# Substitutions in a minibinder against ribosomal protein S3ae

The target is the archaeal 30S ribosomal protein S3ae.

Target sequence: MAIKGKVTKLKTRKGKKKWFPVKAPKIYNNKDLPQVTAYEPTELVGRMIMINMKEITGSGRDSNSRAKFEIVKVQGDTAMTESRGFFVSDAQVARVGRKAVTRIESVFYVNDKNGTKIKFKILLGSKNNISRVVQHEVRMLSENSIEKAVKKMDAESVFTVEAVKKFSTEIKKLSKPIYPINDAIIWKSSIVD

Starting binder sequence: HSEEEEREEAAIAEVRRILARMAASGTLDDFEAVMKIIDRLAGGNFDLASKLQQLYEEALARQ

Predicted structure:
Amino acid sequence: MAIKGKVTKLKTRKGKKKWFPVKAPKIYNNKDLPQVTAYEPTELVGRMIMINMKEITGSGRDSNSRAKFEIVKVQGDTAMTESRGFFVSDAQVARVGRKAVTRIESVFYVNDKNGTKIKFKILLGSKNNISRVVQHEVRMLSENSIEKAVKKMDAESVFTVEAVKKFSTEIKKLSKPIYPINDAIIWKSSIVD
Amino acid sequence: HSEEEEREEAAIAEVRRILARMAASGTLDDFEAVMKIIDRLAGGNFDLASKLQQLYEEALARQ
């Protein structure tokens, strides 16, 4: 059976795997992340890492979200990463959704200022019943709000806690004249490809 | 002490068993598959998921 497009070394490997330091993206001042293991540092390139946002921000309030980082290069023995996504726990999103009488979910794609394609999943919640026509208007307005904002941003800046909070705030602000939305959650956002 | 601590301990124990089986079968190098297992057993608790990821990295180091 063919190996999944990656070559794995045979039993001629030298010794045991080693631990390598990992640095968070430059936007996080290259903060130290938990070490990773490999036989050689070049094996690390392309590896995805999921990190709880509280490890990055130092705030326990961020423990319900995770960042996705990709190791893009190795400098000496140190793995350097770039941000590839932001995710809120399904449990937290379910908690917000249970409070809502009307739930509006949307999955859509936008491009950043460099043409990088980003997939979004959002949840909007209201304590009141909302007609399907109004739900559609709020959904489209929300998608357009994020598209417009992300078009002016670098992809890595899209996945910060600050950016996510701004997206949520803007959606609630823009939807208010149509119908007030109680909660707007950026559930998942990630680079496609 | 708590029910949460017992559930966390159970998840840790289960991940250790799964990782041991995957190490024996030579399948620890499938990062996506292992992360799906970790996420399932963590049940949306990202602190627990981080602990389970550390166990995974330790298992990889023993290869």
């Amino acid at each position: 059976m063919a190996i999944k497009g990656k070559v794995t070394k045979l039993k001629t490997r030298k010794g045991k795997k080693k631990w390598f330091p990992v640095k968070a993206p430059k936007i996080y001042n290259n903060k130290d992340l938990p070490q990773v293991t490999a036989y050689e540092p070049t094996e690390l390139v392309g590896r995805m890492i999921m990190i709880n946002m509280k490890e990055i921000t130092g705030s326990g309030r961020d423990s319900n979200s995770r960042a996705k980082f990709e190791i893009v290069k190795v400098q000496g023995d140190t793995a350097m990463t770039e941000s590839r996504g932001f995710f809120v726990s399904d449990a937290q999103v379910a908690r917000v959704g249970r409070k809502a009488v009307t739930r509006i979910e949307s999955v859509f794609y936008v491009n950043d200022k460099n043409g990088t394609k980003i997939k979004f999943k959002i949840l909007l919640g209201s304590k009141n019943n909302i007609s399907r026509v109004v739900q559609h208007e709020v959904r489209m307005l929300s998608e357009n709000s994020i598209e417009k904002a992300v078009k002016k941003m670098d992809a890595e800046s899209v996945f910060t806690v600050e950016a996510v909070k701004k997206f949520s705030t803007e959606i609630k602000k823009l939807s208010k004249p149509i119908y007030p939305i109680n909660d707007a959650i950026i559930w998942k956002s990630s680079i496609v490809d | 002490h708590s029910e949460e601590e017992e559930r966390e301990e159970a998840a840790i124990a289960e991940v250790r068993r799964i990782l041991a089986r995957m190490a024996a079968s030579g399948t620890l190098d499938d990062f996506e598959a292992v992360m799906k297992i970790i996420d399932r057993l963590a049940g949306g608790n990202f602190d627990l998921a981080s602990k389970l990821q550390q166990l995974y990295e330790e298992a990889l180091a023993r290869q």

All structures and outcomes here come from a structural model, so they are plausible predictions that no measurement has checked.

## Helix 3 and outlying positions

What does A20D+T27S+S50F+Q54D do in round 1? Binder A20 and T27 make no lasting target contact, while on helix 3, S50 grazes target N52 and Q54 grazes target W19 and P34.

The combination is predicted to impair binding, so the starting design remains the baseline. The model cannot place the variant reliably. A bulky ring at position 50 may crowd the interface, but no substitution can be blamed individually.

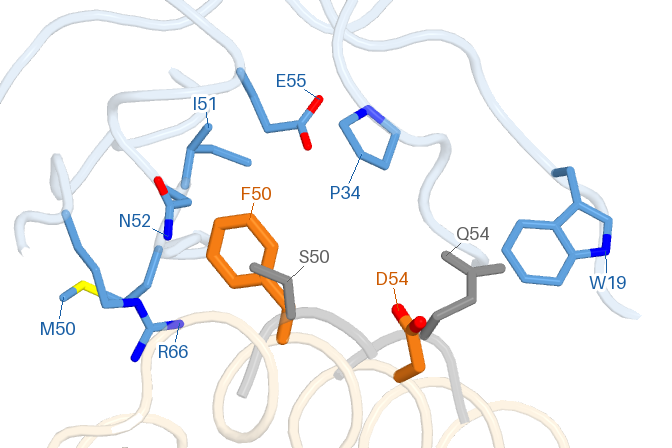
S50F+Q54D near target W19, P34 and N52, with old side chains in gray, new ones in orange and target residues in blue. Only one of the repeated predictions is pictured each time, with dashes for its possible hydrogen bonds; the text counts only contacts that most of the models share.

Binder S25, on helix 1, has no regular partner on the target. How does S25E fare in round 2?

Predicted binding is about the same, and the baseline keeps serine. The glutamate finds no partner either, which probably explains why its charge matters little.

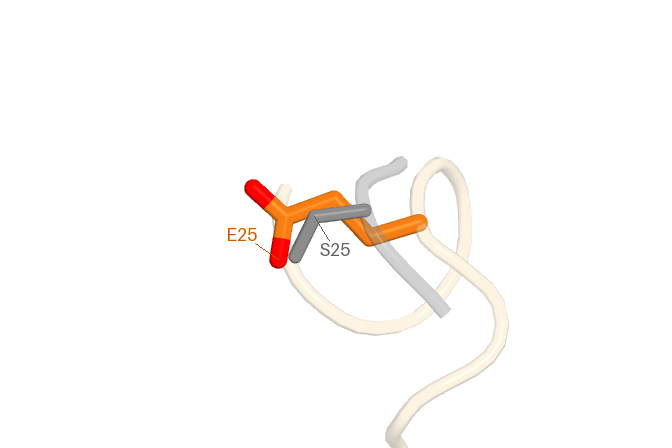
S25E, with no target residue close enough to draw.

Round 3 tries D29S+E57Q+L60Y+A61E. Binder D29 is a loop residue without steady target contact. On helix 3, E57 lies against target W19, V36 and T37, hydrogen-bonds to the T37 backbone and forms a salt bridge with R47. Binder L60 brushes target K17, T37 and R47, and binder A61 rests on target W19 and T37. What follows?

These substitutions are expected to hurt and are dropped. No dependable binding arrangement emerges. Glutamine gives up the charge that pairs with target R47, a plausible cause, though the larger residues at 60 and 61 could also contribute.

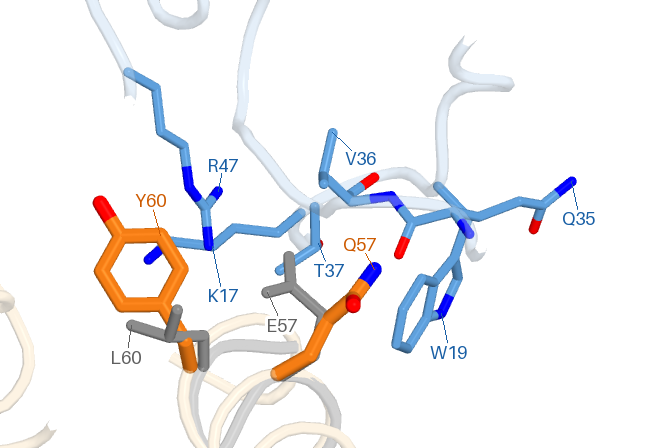
E57Q+L60Y laid onto the baseline's pose, near target K17, W19, T37 and R47.

What happens in round 4, when A49S alters a helix 3 residue that only skims target R66?

By the model, the variant is less likely to bind, so alanine stays. Its position on the target is uncertain, and so light a contact explains little. Serine is more polar and less helix-friendly than alanine, so it may unsettle helix 3.

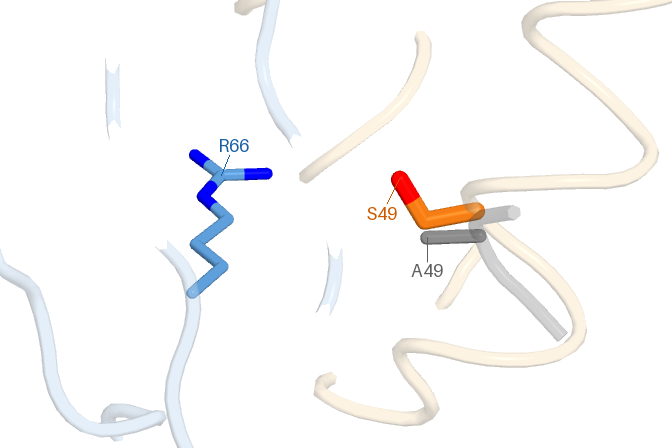
A49S beside target R66.

## The length of helix 3 and the loop before helix 2

Round 5 makes S50G+Q53K+E57A+A61G. Binder S50 lightly touches target N52, and binder Q53 hydrogen-bonds to the backbone of target M50. Binder E57 and A61 sit against target W19 and T37, with E57 also pairing with target R47. How does the model respond?

The set is computed to be unfavorable, and the baseline stands. The model offers no trustworthy complex. Alanine cannot make glutamate's polar bonds, and glycines tend to loosen a helix, but these possible causes cannot be separated from the effect of Q53K.

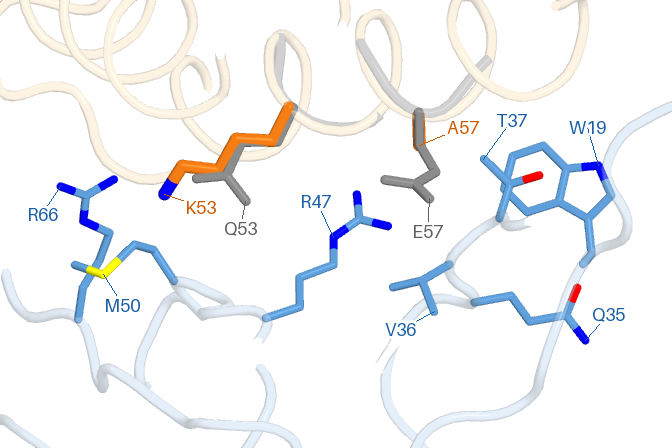
Q53K+E57A laid onto the baseline's pose, near target W19, T37, R47 and M50.

Early in helix 3, binder F46 nestles against target N64, S65, R66, V88 and S89. Binder D47 hydrogen-bonds to target N52 and forms a salt bridge with target K54, while binder S50 and Q54 graze target N52 and W19, respectively. What comes of F46N+D47K+S50E+Q54R in round 6?

It is predicted to weaken binding and is set aside. The variant has no reliable placement. Losing a hydrophobic side chain and putting lysine near target K54 are both reasonable suspects, though neither is tested alone.

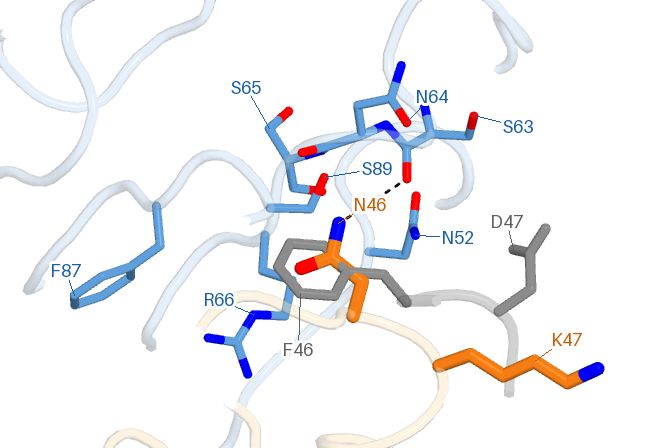
F46N+D47K near target N52, N64, S65, R66 and S89.

Does D30N matter in round 7, given that binder D30 lies in a loop with no persistent target contact?

The model sees essentially no difference, and the baseline retains aspartate. Asparagine does not engage the target either, suggesting that this charge contributes little.

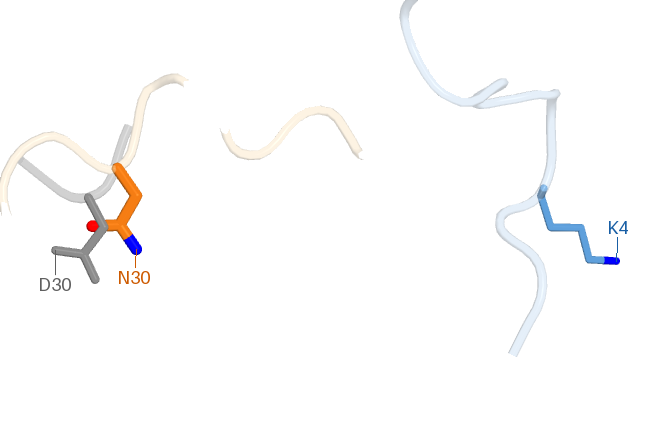
D30N with target K4.

Round 8 tests E57N alone. What happens when the binder glutamate that meets target W19, V36, T37 and R47 becomes a shorter, neutral amide?

This substitution is expected to hurt, so E57 stays. The model no longer settles on a binding position. Asparagine probably lacks both the charge to pair with target R47 and the reach to bond with the T37 backbone.

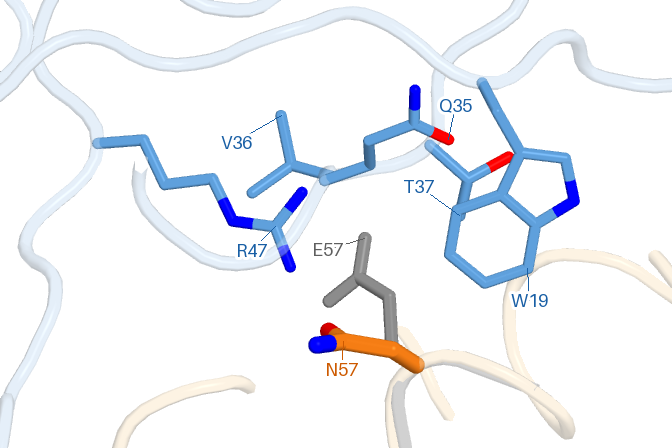
E57N laid onto the baseline's pose, near target W19, V36, T37 and R47.

## The middle of helix 3 and the start of helix 2

Binder L52 lies on helix 3 without steadily touching the target. What does L52M do in round 9?

It is predicted to improve binding and enters the baseline. Methionine makes no lasting target contact either, so the contacts do not explain the gain. Its flexible side chain might adjust packing within the binder.

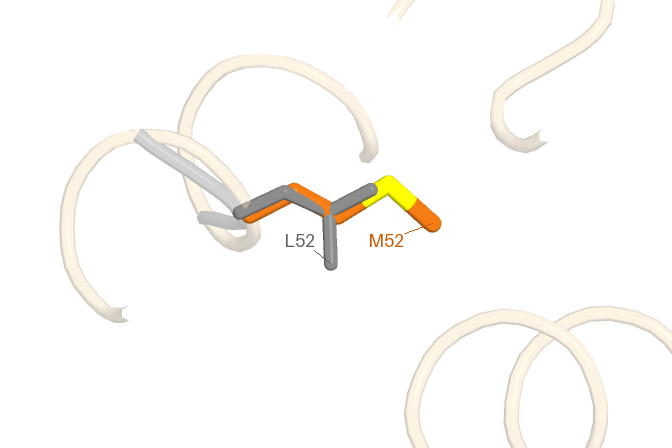
L52M, with no target residue near enough to show.

One helical turn along, binder Y56 also lacks a steady target partner. How does Y56R fare in round 10?

The substitution is computed to be strongly favorable and joins L52M in the baseline. R56 itself has no persistent target contact. Elsewhere, binder F31 gains packing against target M50, while binder D47 comes near the like-charged target E55. The binder may be seated better overall, but these mixed changes do not fully explain so large an effect.

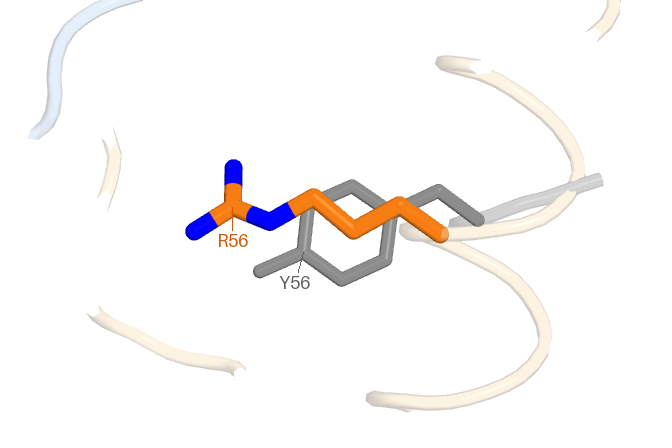
Y56R, with no target residue within drawing range.

On helix 2, binder F31 now presses against target M48, I49 and M50. What does adding a hydroxyl through F31Y do in round 11?

The variant is far less likely to bind, by the model, and F31 is retained. Tyrosine still lies against target M48 and hydrogen-bonds to the M50 backbone, but loses the packing with I49 and M50. A salt bridge between binder E32 and target K68 also disappears, while binder E58 gains contact with target W19. This patch seems to prefer a wholly nonpolar ring, with the new hydrogen bond failing to repay the lost interactions.

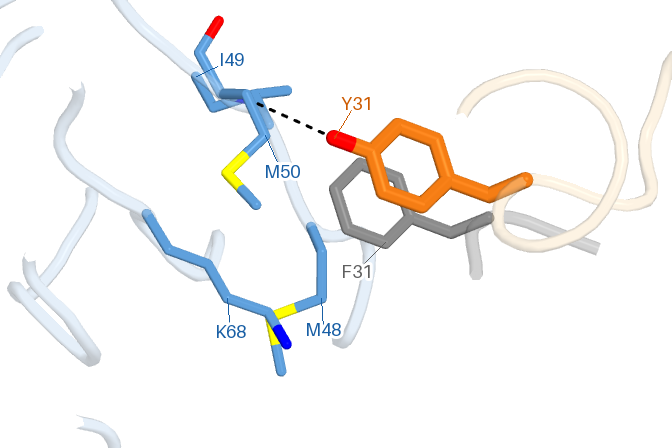
F31Y among target M48, I49, M50 and K68.

## The two ends of helix 3

Round 12 introduces A10R+R21E+F46L+Q53L. Binder A10 and R21, on helix 1, have no regular target contact. Binder F46 sits against target N64, S65, R66, V88 and S89, and binder Q53 by now only brushes target M50 and R66. What is the result?

Together they are expected to help, and all four are carried forward. L46 keeps the ring's partners except target V88, L53 grazes target M50, and R10 and E21 remain unengaged. Binder D47 is also no longer close to target E55. Relief of that repulsion may contribute, and leucine appears adequate at 46, but no single substitution can take the credit.

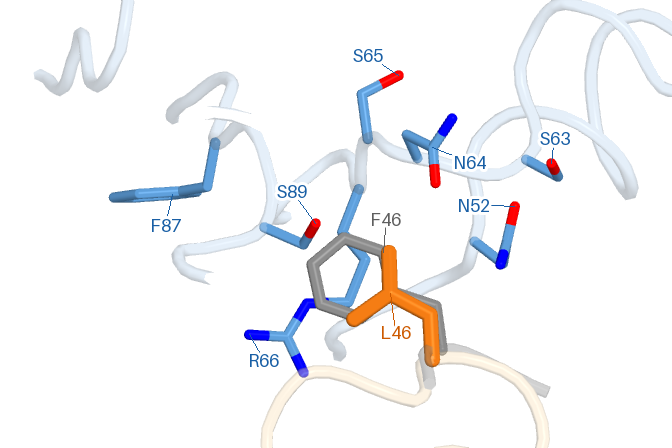
F46L near target N64, S65, R66 and S89.

What about L46F+A49M+E58D+L60K in round 13? Binder L46 rests on target N64, S65, R66 and S89. Binder A49 skims target R66, binder E58 skims target W19, and binder L60 has a backbone hydrogen bond with target K17.

The combination is predicted to weaken binding greatly and is discarded. The binder moves to another surface, with F46 against target S145, K148, A149, E170 and L174. Binder M49 also meets target L174, K60 grazes target E137, and D58 has no steady partner. Since earlier baselines accommodate F46, the other substitutions or their combination with it more likely disrupt the original fit.

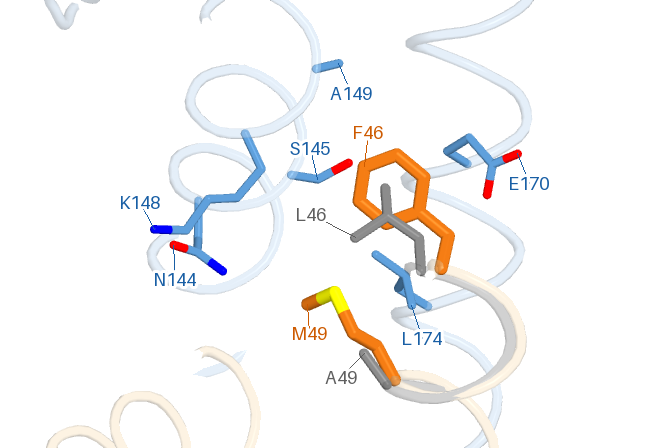
L46F+A49M, with the old binder laid onto the new pose, near target S145, K148, E170 and L174.

Round 14 tries F31M+E32Q+E57D+L60M. Binder F31 covers target M48, I49 and M50, while binder E32 and E57 form salt bridges with target K68 and R47, respectively. Binder L60 has its backbone bond with target K17. How do these chemically modest changes fare?

They are computed to be highly unfavorable, leaving the baseline unchanged. No credible complex is found. Aspartate keeps the charge at 57 but may fall short of its partners, and losing the ring at 31 or the charge at 32 could matter as much.

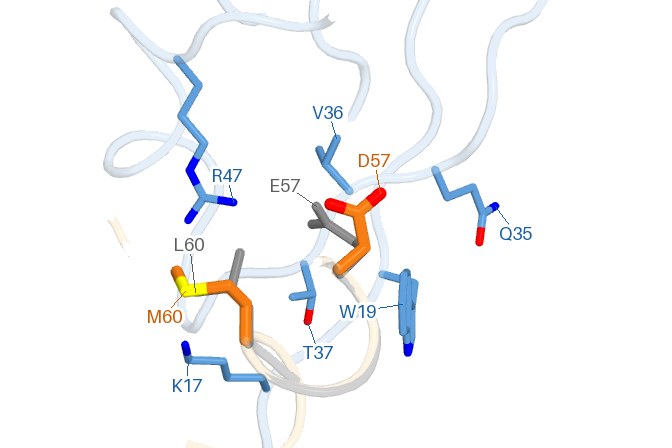
E57D+L60M laid onto the baseline's pose, near target K17, W19, T37 and R47.

In round 15, E57F puts an aromatic ring where the binder's glutamate lies against target W19 and V36 and bonds with T37 and R47. What does this exchange do?

It is predicted to impair binding severely, so glutamate remains. The model cannot position the variant with confidence. Phenylalanine can form neither the salt bridge nor the side-chain hydrogen bond, and any stacking with target W19 apparently fails to compensate.

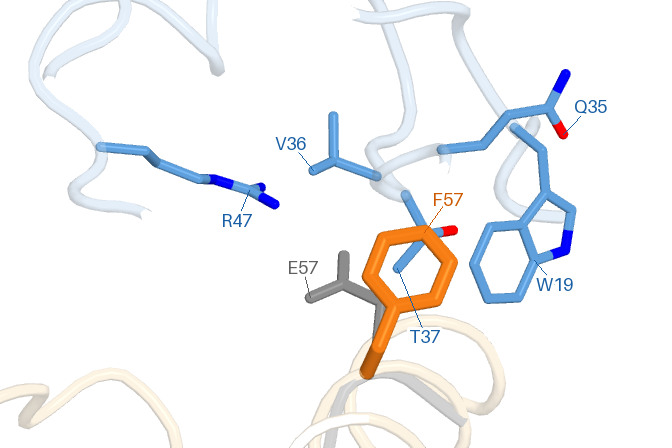
E57F laid onto the baseline's pose, near target W19, V36, T37 and R47.

## The whole interface

The best design is the round 12 baseline, carrying A10R+R21E+F46L+L52M+Q53L+Y56R. By the model, it is far more likely to bind than the start, and its interface is confidently predicted.

Final binder sequence: HSEEEEREERAIAEVRRILAEMAASGTLDDFEAVMKIIDRLAGGNLDLASKMLQLREEALARQ

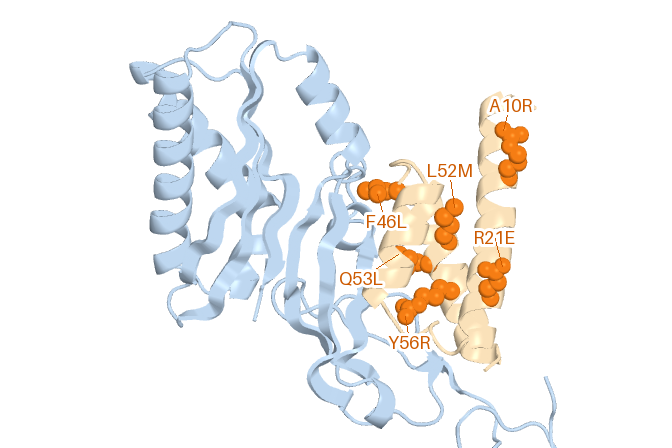
The final complex, with the target pale blue, the binder pale orange and side chains that differ from the start as orange spheres.

The predictions favor hydrophobic packing accompanied by acidic side chains that meet the target's basic ones. On binder helix 2, F31 covers target M48, I49 and M50, with binder M35 also against M50. On helix 3, leucine or phenylalanine at 46 fits beside target N64, S65, R66 and S89, and the small A61 rests on target W19 and T37.

Binder E32, D39, D47 and E57 pair with target K68, R66, K54 and R47, respectively. Glutamate at 57 appears especially well suited, combining charge, packing and a hydrogen bond to the target T37 backbone. Binder L60 and Q63 add backbone hydrogen bonds with target K17 and Y39. The model also prefers methionine at binder position 52 and especially arginine at 56, although neither steadily touches the target.

The predictions argue against adding a hydroxyl to binder F31, putting serine at 49, or trading E57 for a short amide or an aromatic ring. More tentatively, because these appear only in combinations, they disfavor glycines in helix 3, a polar residue at binder position 46 and a positive charge at 47.